# Varying a nanobody against a cupin domain protein

The surface that this nanobody covered on its target, a cupin domain protein from Porphyromonadaceae, included a loop near the amino terminus, a histidine-bearing loop further along, and strands rich in nonpolar side chains. All structures and effects described here were computed, and none was confirmed by experiment.

Target sequence: MLGQEISEFGHILSNDQLSVVHVDLPKGKKIAPHDHKGQDIFFSVVKGQVKATLNESEEHTLSPGTLLRFDGDVFIGIEALVDSEFFVYLINL

Starting nanobody: QLQLVESGGGLVQAGGSMRLSCAASRNDGINEMGWHRQAPGKQRELVAKILDDEPTYADSVKGRFTISRDNTKNTVYLQMNSLKVEDTAVYYCAAGTDDLWKIYWGQGTQVTVSS

Here is the predicted structure of the unmutated complex.
Amino acid sequence: MLGQEISEFGHILSNDQLSVVHVDLPKGKKIAPHDHKGQDIFFSVVKGQVKATLNESEEHTLSPGTLLRFDGDVFIGIEALVDSEFFVYLINL
Amino acid sequence: QLQLVESGGGLVQAGGSMRLSCAASRNDGINEMGWHRQAPGKQRELVAKILDDEPTYADSVKGRFTISRDNTKNTVYLQMNSLKVEDTAVYYCAAGTDDLWKIYWGQGTQVTVSS
Repeated sequence: MLGQEISEFGHILSNDQLSVVHVDLPKGKKIAPHDHKGQDIFFSVVKGQVKATLNESEEHTLSPGTLLRFDGDVFIGIEALVDSEFFVYLINL
Repeated sequence: QLQLVESGGGLVQAGGSMRLSCAASRNDGINEMGWHRQAPGKQRELVAKILDDEPTYADSVKGRFTISRDNTKNTVYLQMNSLKVEDTAVYYCAAGTDDLWKIYWGQGTQVTVSS
């Protein structure tokens, strides 16, 4: 088949060019601040709403339809404001 | 930081069995462990993984391969039965953590299935 449909959670695709992670984050759960050195990060909410905090200071409230891009040297923290699902695309530089 | 050490690869005849092991150097925060493989000239593909105790298998290995994890040893195993020549590949252990969107890779172990 030419296309591959992937809906499971976790690390769903990883090769020399990028990694893709599908995350299920229940309301109130947090991902502690961390970085992804050497990568360019694209963050896309599929369902729900999250608060993304960059370098522990710059806040973004993200809903489906908005893409957040940041450099992997930036620390990212996430809090699910409601039950949320999102994709993270980590591009290897 | 997180290091993965694979073992158990080698040469096996078609129809045979082989068990791969992968130990992680740390045990905290790992919620995902699994195996990917890459045959010559092909893209790396998921073989099997366990995420929060839920296994997932590629269609090509369902019913023949079984993944298991020993959380007390931070070790994942791949039992490969009814091996076929097309299972020949380098098998890579992978691990992920629930507080990071990072995947960690082992060095790879060659599995060669001869007819």

Residues are numbered sequentially along each chain, not by an antibody scheme. Each step made one change to the template, the best design up to that point.

## Step 1: glycine 96 to aspartate

Carrying glycine 96 to aspartate, the binder was predicted to attach far less firmly. Gly96, in the binding loop CDR3, had only brushed the target's His11, and the variant could not be placed reliably on the target. Glycine has no side chain, so aspartate may have introduced bulk or charge where neither fitted. The template kept Gly96.

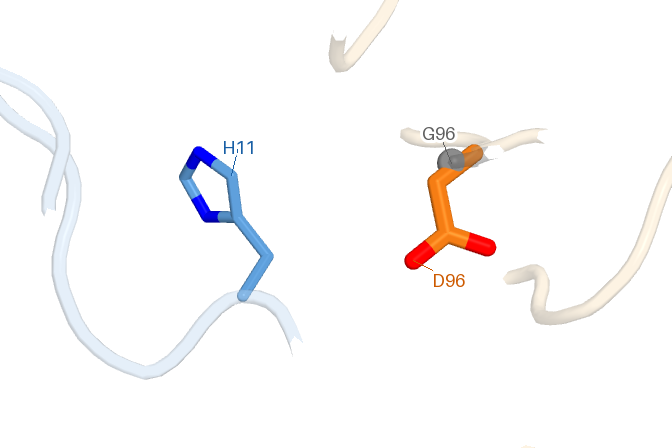
Glycine 96 (gray) to aspartate (orange), with the target's His11 in blue. Here and below, any dashes link polar atoms that lie close in one sampled model; some don't hold up in repeat predictions, and the text doesn't count them.

## Step 2: threonine 97 to aspartate

In a word, the prediction for threonine 97 to aspartate was better. In CDR3, Thr97 had made no lasting target contact, and Asp97 only grazed the target's His11. However, the binder's Asp98 now rested against target Gly10 and hydrogen-bonded to His11, while its Lys49 bonded to the His11 backbone. The benefit was plausibly indirect, through the positioning of the loop. This variant became the template.

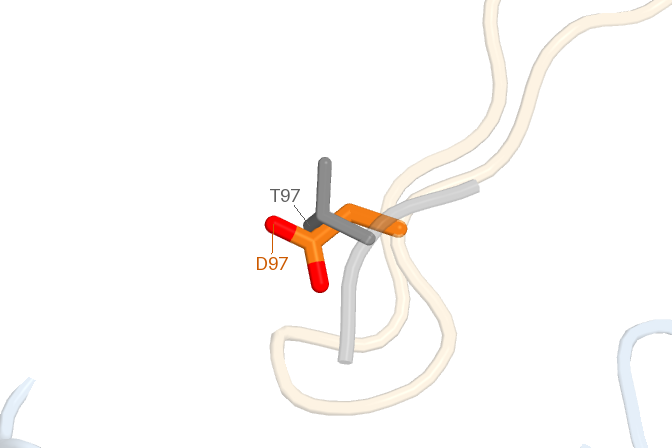
Threonine 97 to aspartate, with no target residue close enough to draw.

## Step 3: proline 55 to isoleucine

When introduced into the binder, proline 55 to isoleucine had essentially no effect on predicted binding. Neither residue at this CDR2 position engaged the target steadily, which probably explained the tolerance. Pro55 stayed.

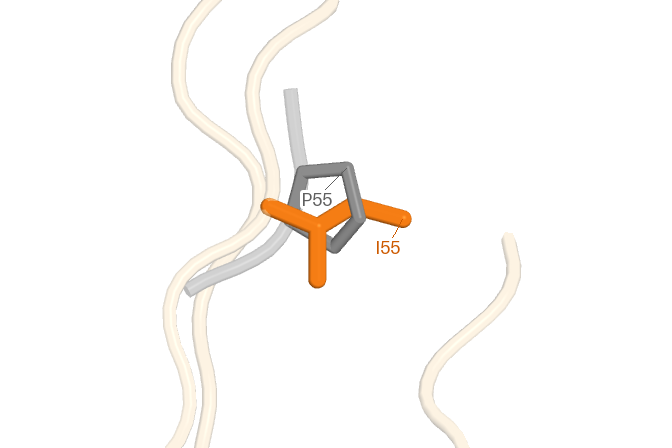
Proline 55 to isoleucine, with no target residue in range.

## Step 4: isoleucine 103 to serine

With isoleucine 103 to serine engineered in, the target was expected to find the binder a looser partner. Both residues lay against the target's His11 from CDR3, but the binder's Lys49 lost its bond to the His11 backbone. Small, polar serine presumably covered the histidine ring less well. Ile103 was retained.

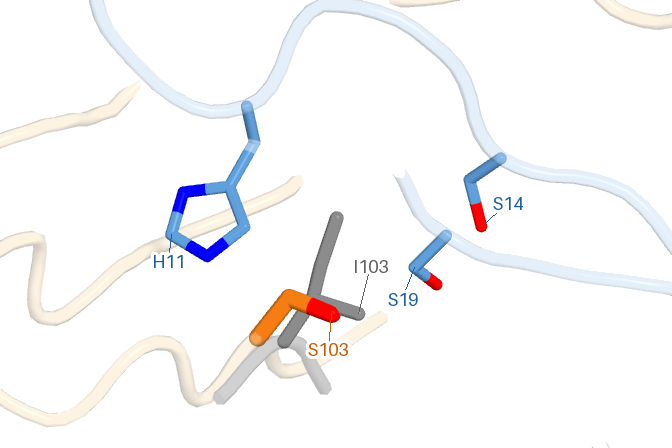
Isoleucine 103 to serine beside the target's His11, Ser14 and Ser19.

## Step 5: glutamate 32 to threonine

Changing glutamate 32 to threonine severely compromised predicted affinity. Glu32, in CDR1, had pressed against the target's His11 and hydrogen-bonded to its backbone and side chain. The variant gave no trustworthy binding arrangement, but threonine was probably too short to reproduce those bonds. The template kept Glu32.

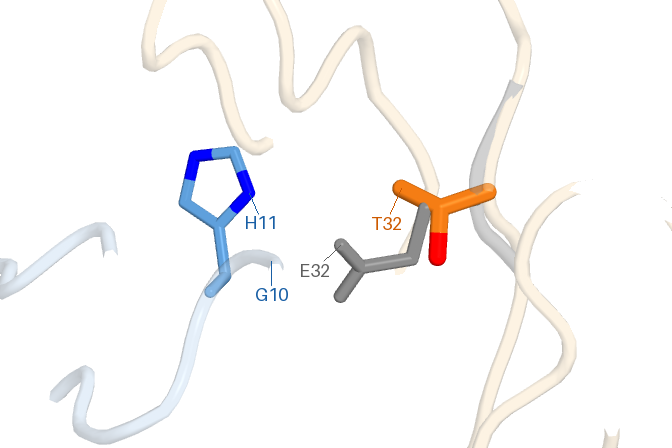
Glutamate 32 to threonine, laid onto the template's pose, near the target's Gly10 and His11.

## Step 6: glycine 96 to threonine

Carrying glycine 96 to threonine, the binder was expected to hold the target far less firmly. Glycine's light touch on target His11 again gave way to a complex that could not be modelled with confidence. Because threonine is neutral, crowding became a likelier explanation than charge. Gly96 remained.

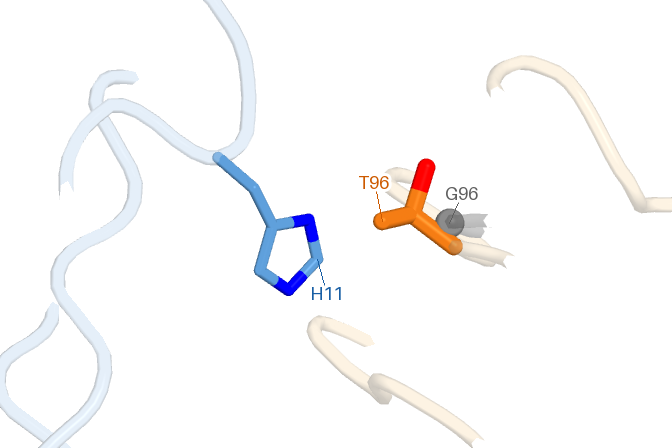
Glycine 96 to threonine beside the target's His11.

## Step 7: aspartate 97 to leucine

The computed verdict on aspartate 97 to leucine was, in a word, worse. Leucine gave up the faint contact with target His11. The binder's Asp98 let go of target Gly10 and His11, and its Leu100 lost a backbone bond to target His36, although its Trp101 gained one to His11. Position 97 again seemed to act through its neighbours, and Asp97 was kept.

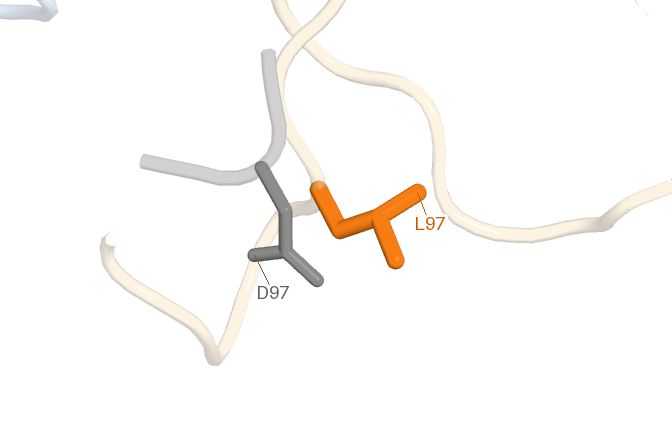
Aspartate 97 to leucine, with no target residue near enough to show.

## Step 8: isoleucine 103 to valine

Once introduced, isoleucine 103 to valine impaired modelled binding. Valine still leaned on the target's His11, but the binder's Asp98 no longer met target Gly10. Since valine is nonpolar and just one carbon smaller, this result and that for serine suggested that size mattered here. Ile103 stayed.

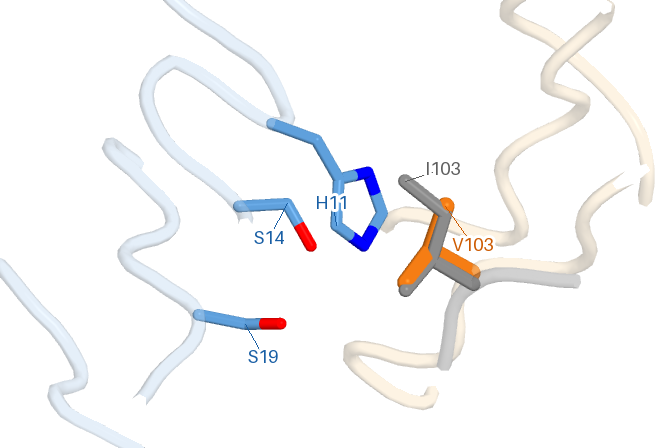
Isoleucine 103 to valine near the target's His11, Ser14 and Ser19.

## Step 9: aspartate 99 to leucine

With aspartate 99 to leucine built in, the target was predicted to find the binder a tighter partner. Asp99, in CDR3, had only skimmed the target's Ile31 and His34, whereas Leu99 settled against Ile31. A longer, nonpolar side chain probably suited that hydrophobic strand residue better than a short, charged one. Leu99 joined Asp97 in the template.

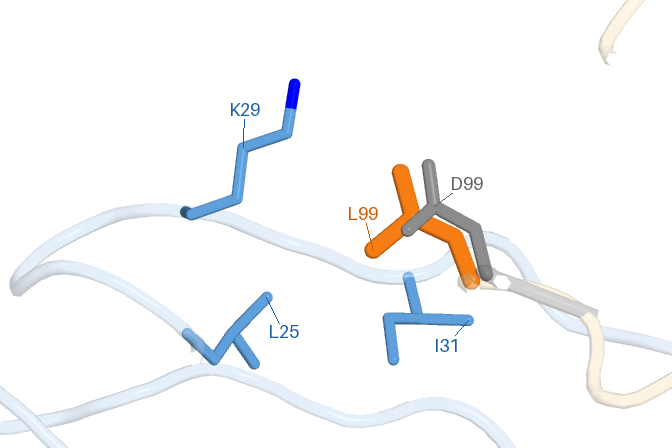
Aspartate 99 to leucine near the target's Leu25, Lys29 and Ile31.

## Step 10: aspartate 98 to valine

Changing aspartate 98 to valine boosted predicted affinity. This CDR3 position stayed against target Gly10 but lost its hydrogen bond to His11, and the binder's Lys49 lost its bond to the His11 backbone. The contacts alone did not explain the gain. Possibly valine was easier to bury than a carboxylate, which must shed tightly held water. Val98 entered the template.

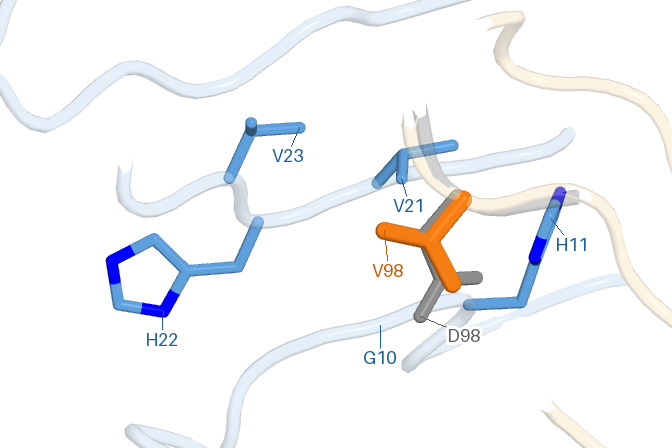
Aspartate 98 to valine among the target's Gly10, His11, Val21, His22 and Val23.

## Step 11: tryptophan 101 to arginine

Carrying tryptophan 101 to arginine, the binder was predicted to attach less firmly. From CDR3, Trp101 had nestled among the target's Val21, Ile31, His36, Phe43, Ile76, Ile78, Phe86, Val88 and Leu90. Arginine retained Val21, His36, Val88 and Leu90 and hydrogen-bonded to target His34, while the binder's framework Gln43 lost its bonds to target Asn15 and Gln17. A slender, charged side chain apparently filled this oily pocket less well than the broad indole ring. Trp101 was kept.

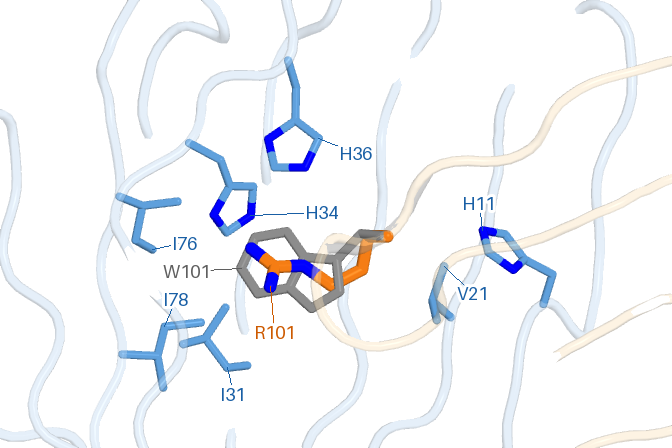
Tryptophan 101 to arginine amid target residues including Val21, Ile31, His34 and His36.

## Step 12: isoleucine 30 to leucine

Summed up in a word, the prediction for isoleucine 30 to leucine was neutral. Neither isomer at this CDR1 position held a target contact. The binder's Leu99 slipped off target Ile31 without evident cost, and the template was unchanged.

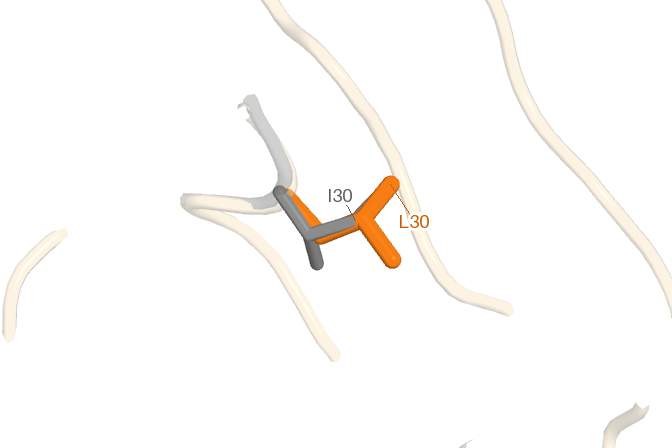
Isoleucine 30 to leucine, with no target residue within drawing distance.

## Step 13: leucine 99 to glutamate

When introduced, leucine 99 to glutamate left computed binding about the same. Glutamate preserved the contact with target Ile31 and added a salt bridge to target Lys29, perhaps offset by the cost of partly burying its charge. Reach, more than charge, thus seemed to distinguish both residues from aspartate. Leu99 stayed.

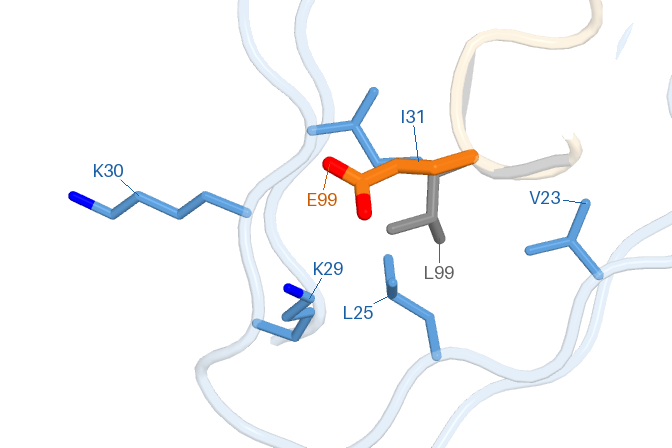
Leucine 99 to glutamate near target residues including Leu25, Lys29 and Ile31.

## Step 14: glutamate 32 to asparagine

With glutamate 32 to asparagine engineered in, the binder was modelled as a far looser partner. Glu32 had lain against target Gly10 and His11 and hydrogen-bonded to the latter, which Asn32 scarcely reached. The binder's Gln43 also released target Asn15 and Gln17. Polarity alone appeared insufficient without glutamate's length and charge, and Glu32 remained.

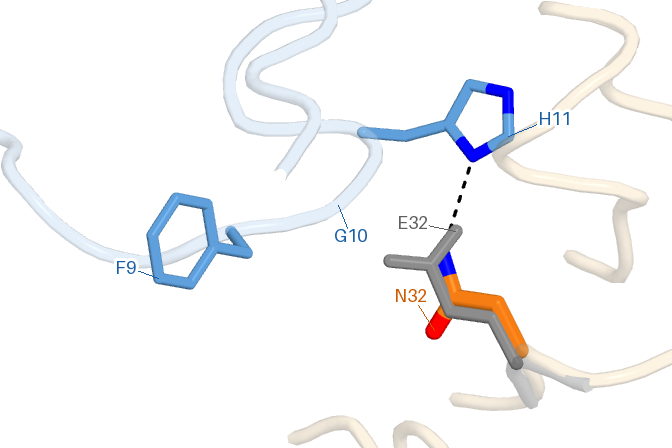
Glutamate 32 to asparagine beside the target's Phe9, Gly10 and His11.

## Step 15: leucine 51 to proline

Changing leucine 51 to proline compromised expected affinity. Leu51, in CDR2, had rested on the target's Phe9, and proline lost that nonpolar contact. The binder's Leu99 also left target Ile31, though its Lys49 regained a bond to the target's His11 backbone. Uncovering Phe9 was a likely cause, perhaps compounded by proline's rigid backbone. The template kept Leu51.

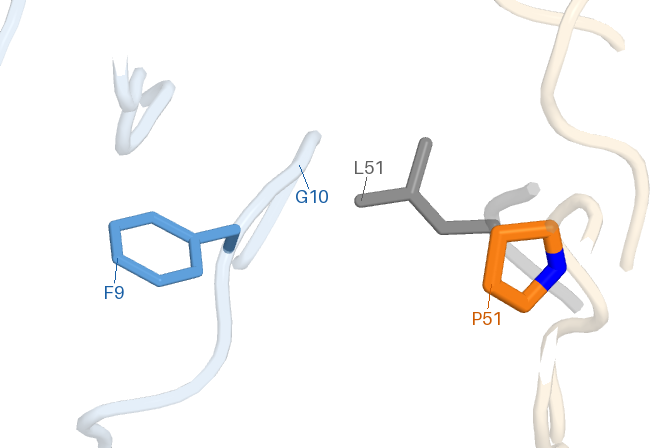
Leucine 51 to proline near the target's Phe9 and Gly10.

## Step 16: valine 98 to asparagine

Carrying valine 98 to asparagine, the binder was expected to attach less firmly. Close packing against target Gly10 was exchanged for a hydrogen bond to its backbone, and the binder's Gln43 lost its bond to target Gln17. As with aspartate, a polar bond here seemed worth less than a nonpolar fit. Val98 was retained.

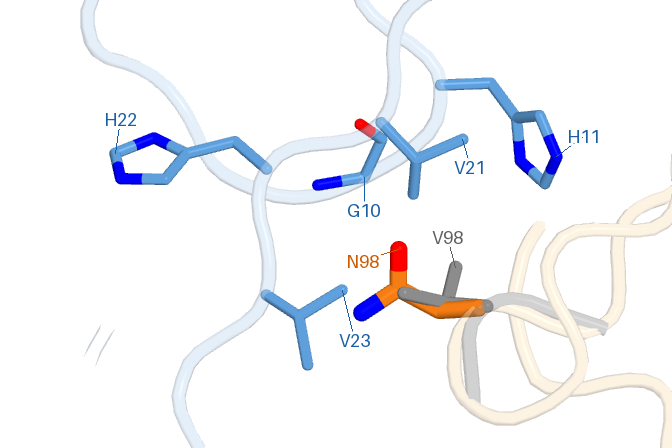
Valine 98 to asparagine among the target's Gly10, His11, Val21, His22 and Val23.

## Step 17: glycine 96 to lysine

In short, the prediction for glycine 96 to lysine was far worse. Lysine pressed on target His11, which glycine had only grazed, and the binder's Asp97 gained a backbone bond to it. Yet the binder's Glu32 lost its hydrogen bonds to His11 and its contact with target Gly10. The added side chain apparently displaced more valuable interactions, consistent with crowding by aspartate and threonine. Gly96 stayed.

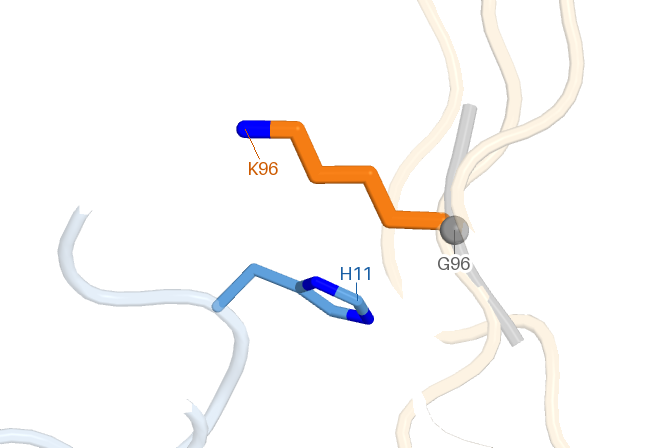
Glycine 96 to lysine beside the target's His11.

## Step 18: glutamate 32 to lysine

Introduced into the binder, glutamate 32 to lysine greatly impaired predicted binding. Lysine still touched target His11 and bonded to its backbone, but lost the bond to its ring and the contact with Gly10. Bonds from binder Gln43 to target Asn15 and Gln17, and from binder Lys49 to the target's Phe9 backbone, also disappeared. Length without a carboxylate seemed inadequate, and Glu32 was kept.

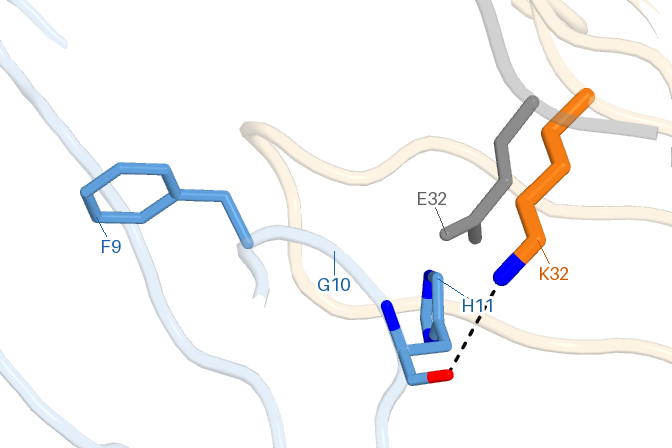
Glutamate 32 to lysine near the target's Phe9, Gly10 and His11.

## Step 19: tryptophan 101 to tyrosine

With tryptophan 101 to tyrosine built in, the target was predicted to find the binder a far looser partner. Tyrosine remained in the target's pocket and picked up Val23 and His34, but lost Val21, Phe43, Ile76 and Ile78. Like arginine, it missed Phe43, Ile76 and Ile78, suggesting that the indole's size and shape mattered. The contacts did not explain why tyrosine cost more than arginine. Trp101 remained.

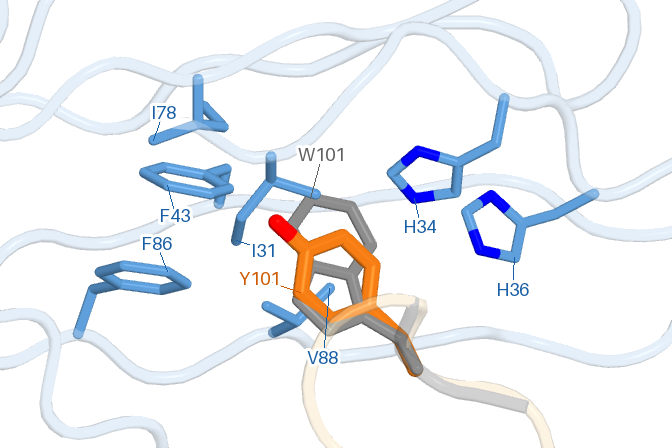
Tryptophan 101 to tyrosine amid target residues including Ile31, Phe43, Ile78 and Phe86.

## The best design and what the target wants

The best design combined threonine 97 to aspartate, aspartate 98 to valine and aspartate 99 to leucine. It was predicted to bind far better than the starting nanobody, through a confidently modelled interface.

Final sequence: QLQLVESGGGLVQAGGSMRLSCAASRNDGINEMGWHRQAPGKQRELVAKILDDEPTYADSVKGRFTISRDNTKNTVYLQMNSLKVEDTAVYYCAAGDVLLWKIYWGQGTQVTVSS

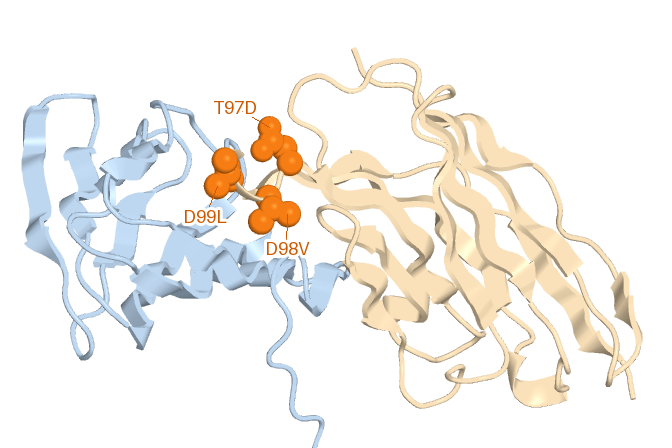
The whole final complex, with the target pale blue, the binder pale orange and the side chains that differ from the start as orange spheres.

The predictions favored a binder anchored by Trp101 in the target's hydrophobic pocket and by Glu32 bonded to the target's His11. Around that histidine, they preferred glycine at binder position 96 and the full bulk of isoleucine at 103, with the binder's Leu51 covering target Phe9. In the rest of CDR3, they favored aspartate at 97, apparently to position the loop, nonpolar valine at 98 against target Gly10, and either leucine or glutamate at 99, long enough to reach target Ile31.

The changes tried at binder positions 30 and 55 mattered little. The predictions argued most strongly against adding a side chain at 96 or replacing Glu32 or Trp101, and also against a smaller residue at 103, proline at 51, leucine at 97 and short polar side chains at 98, even when these offered a hydrogen bond.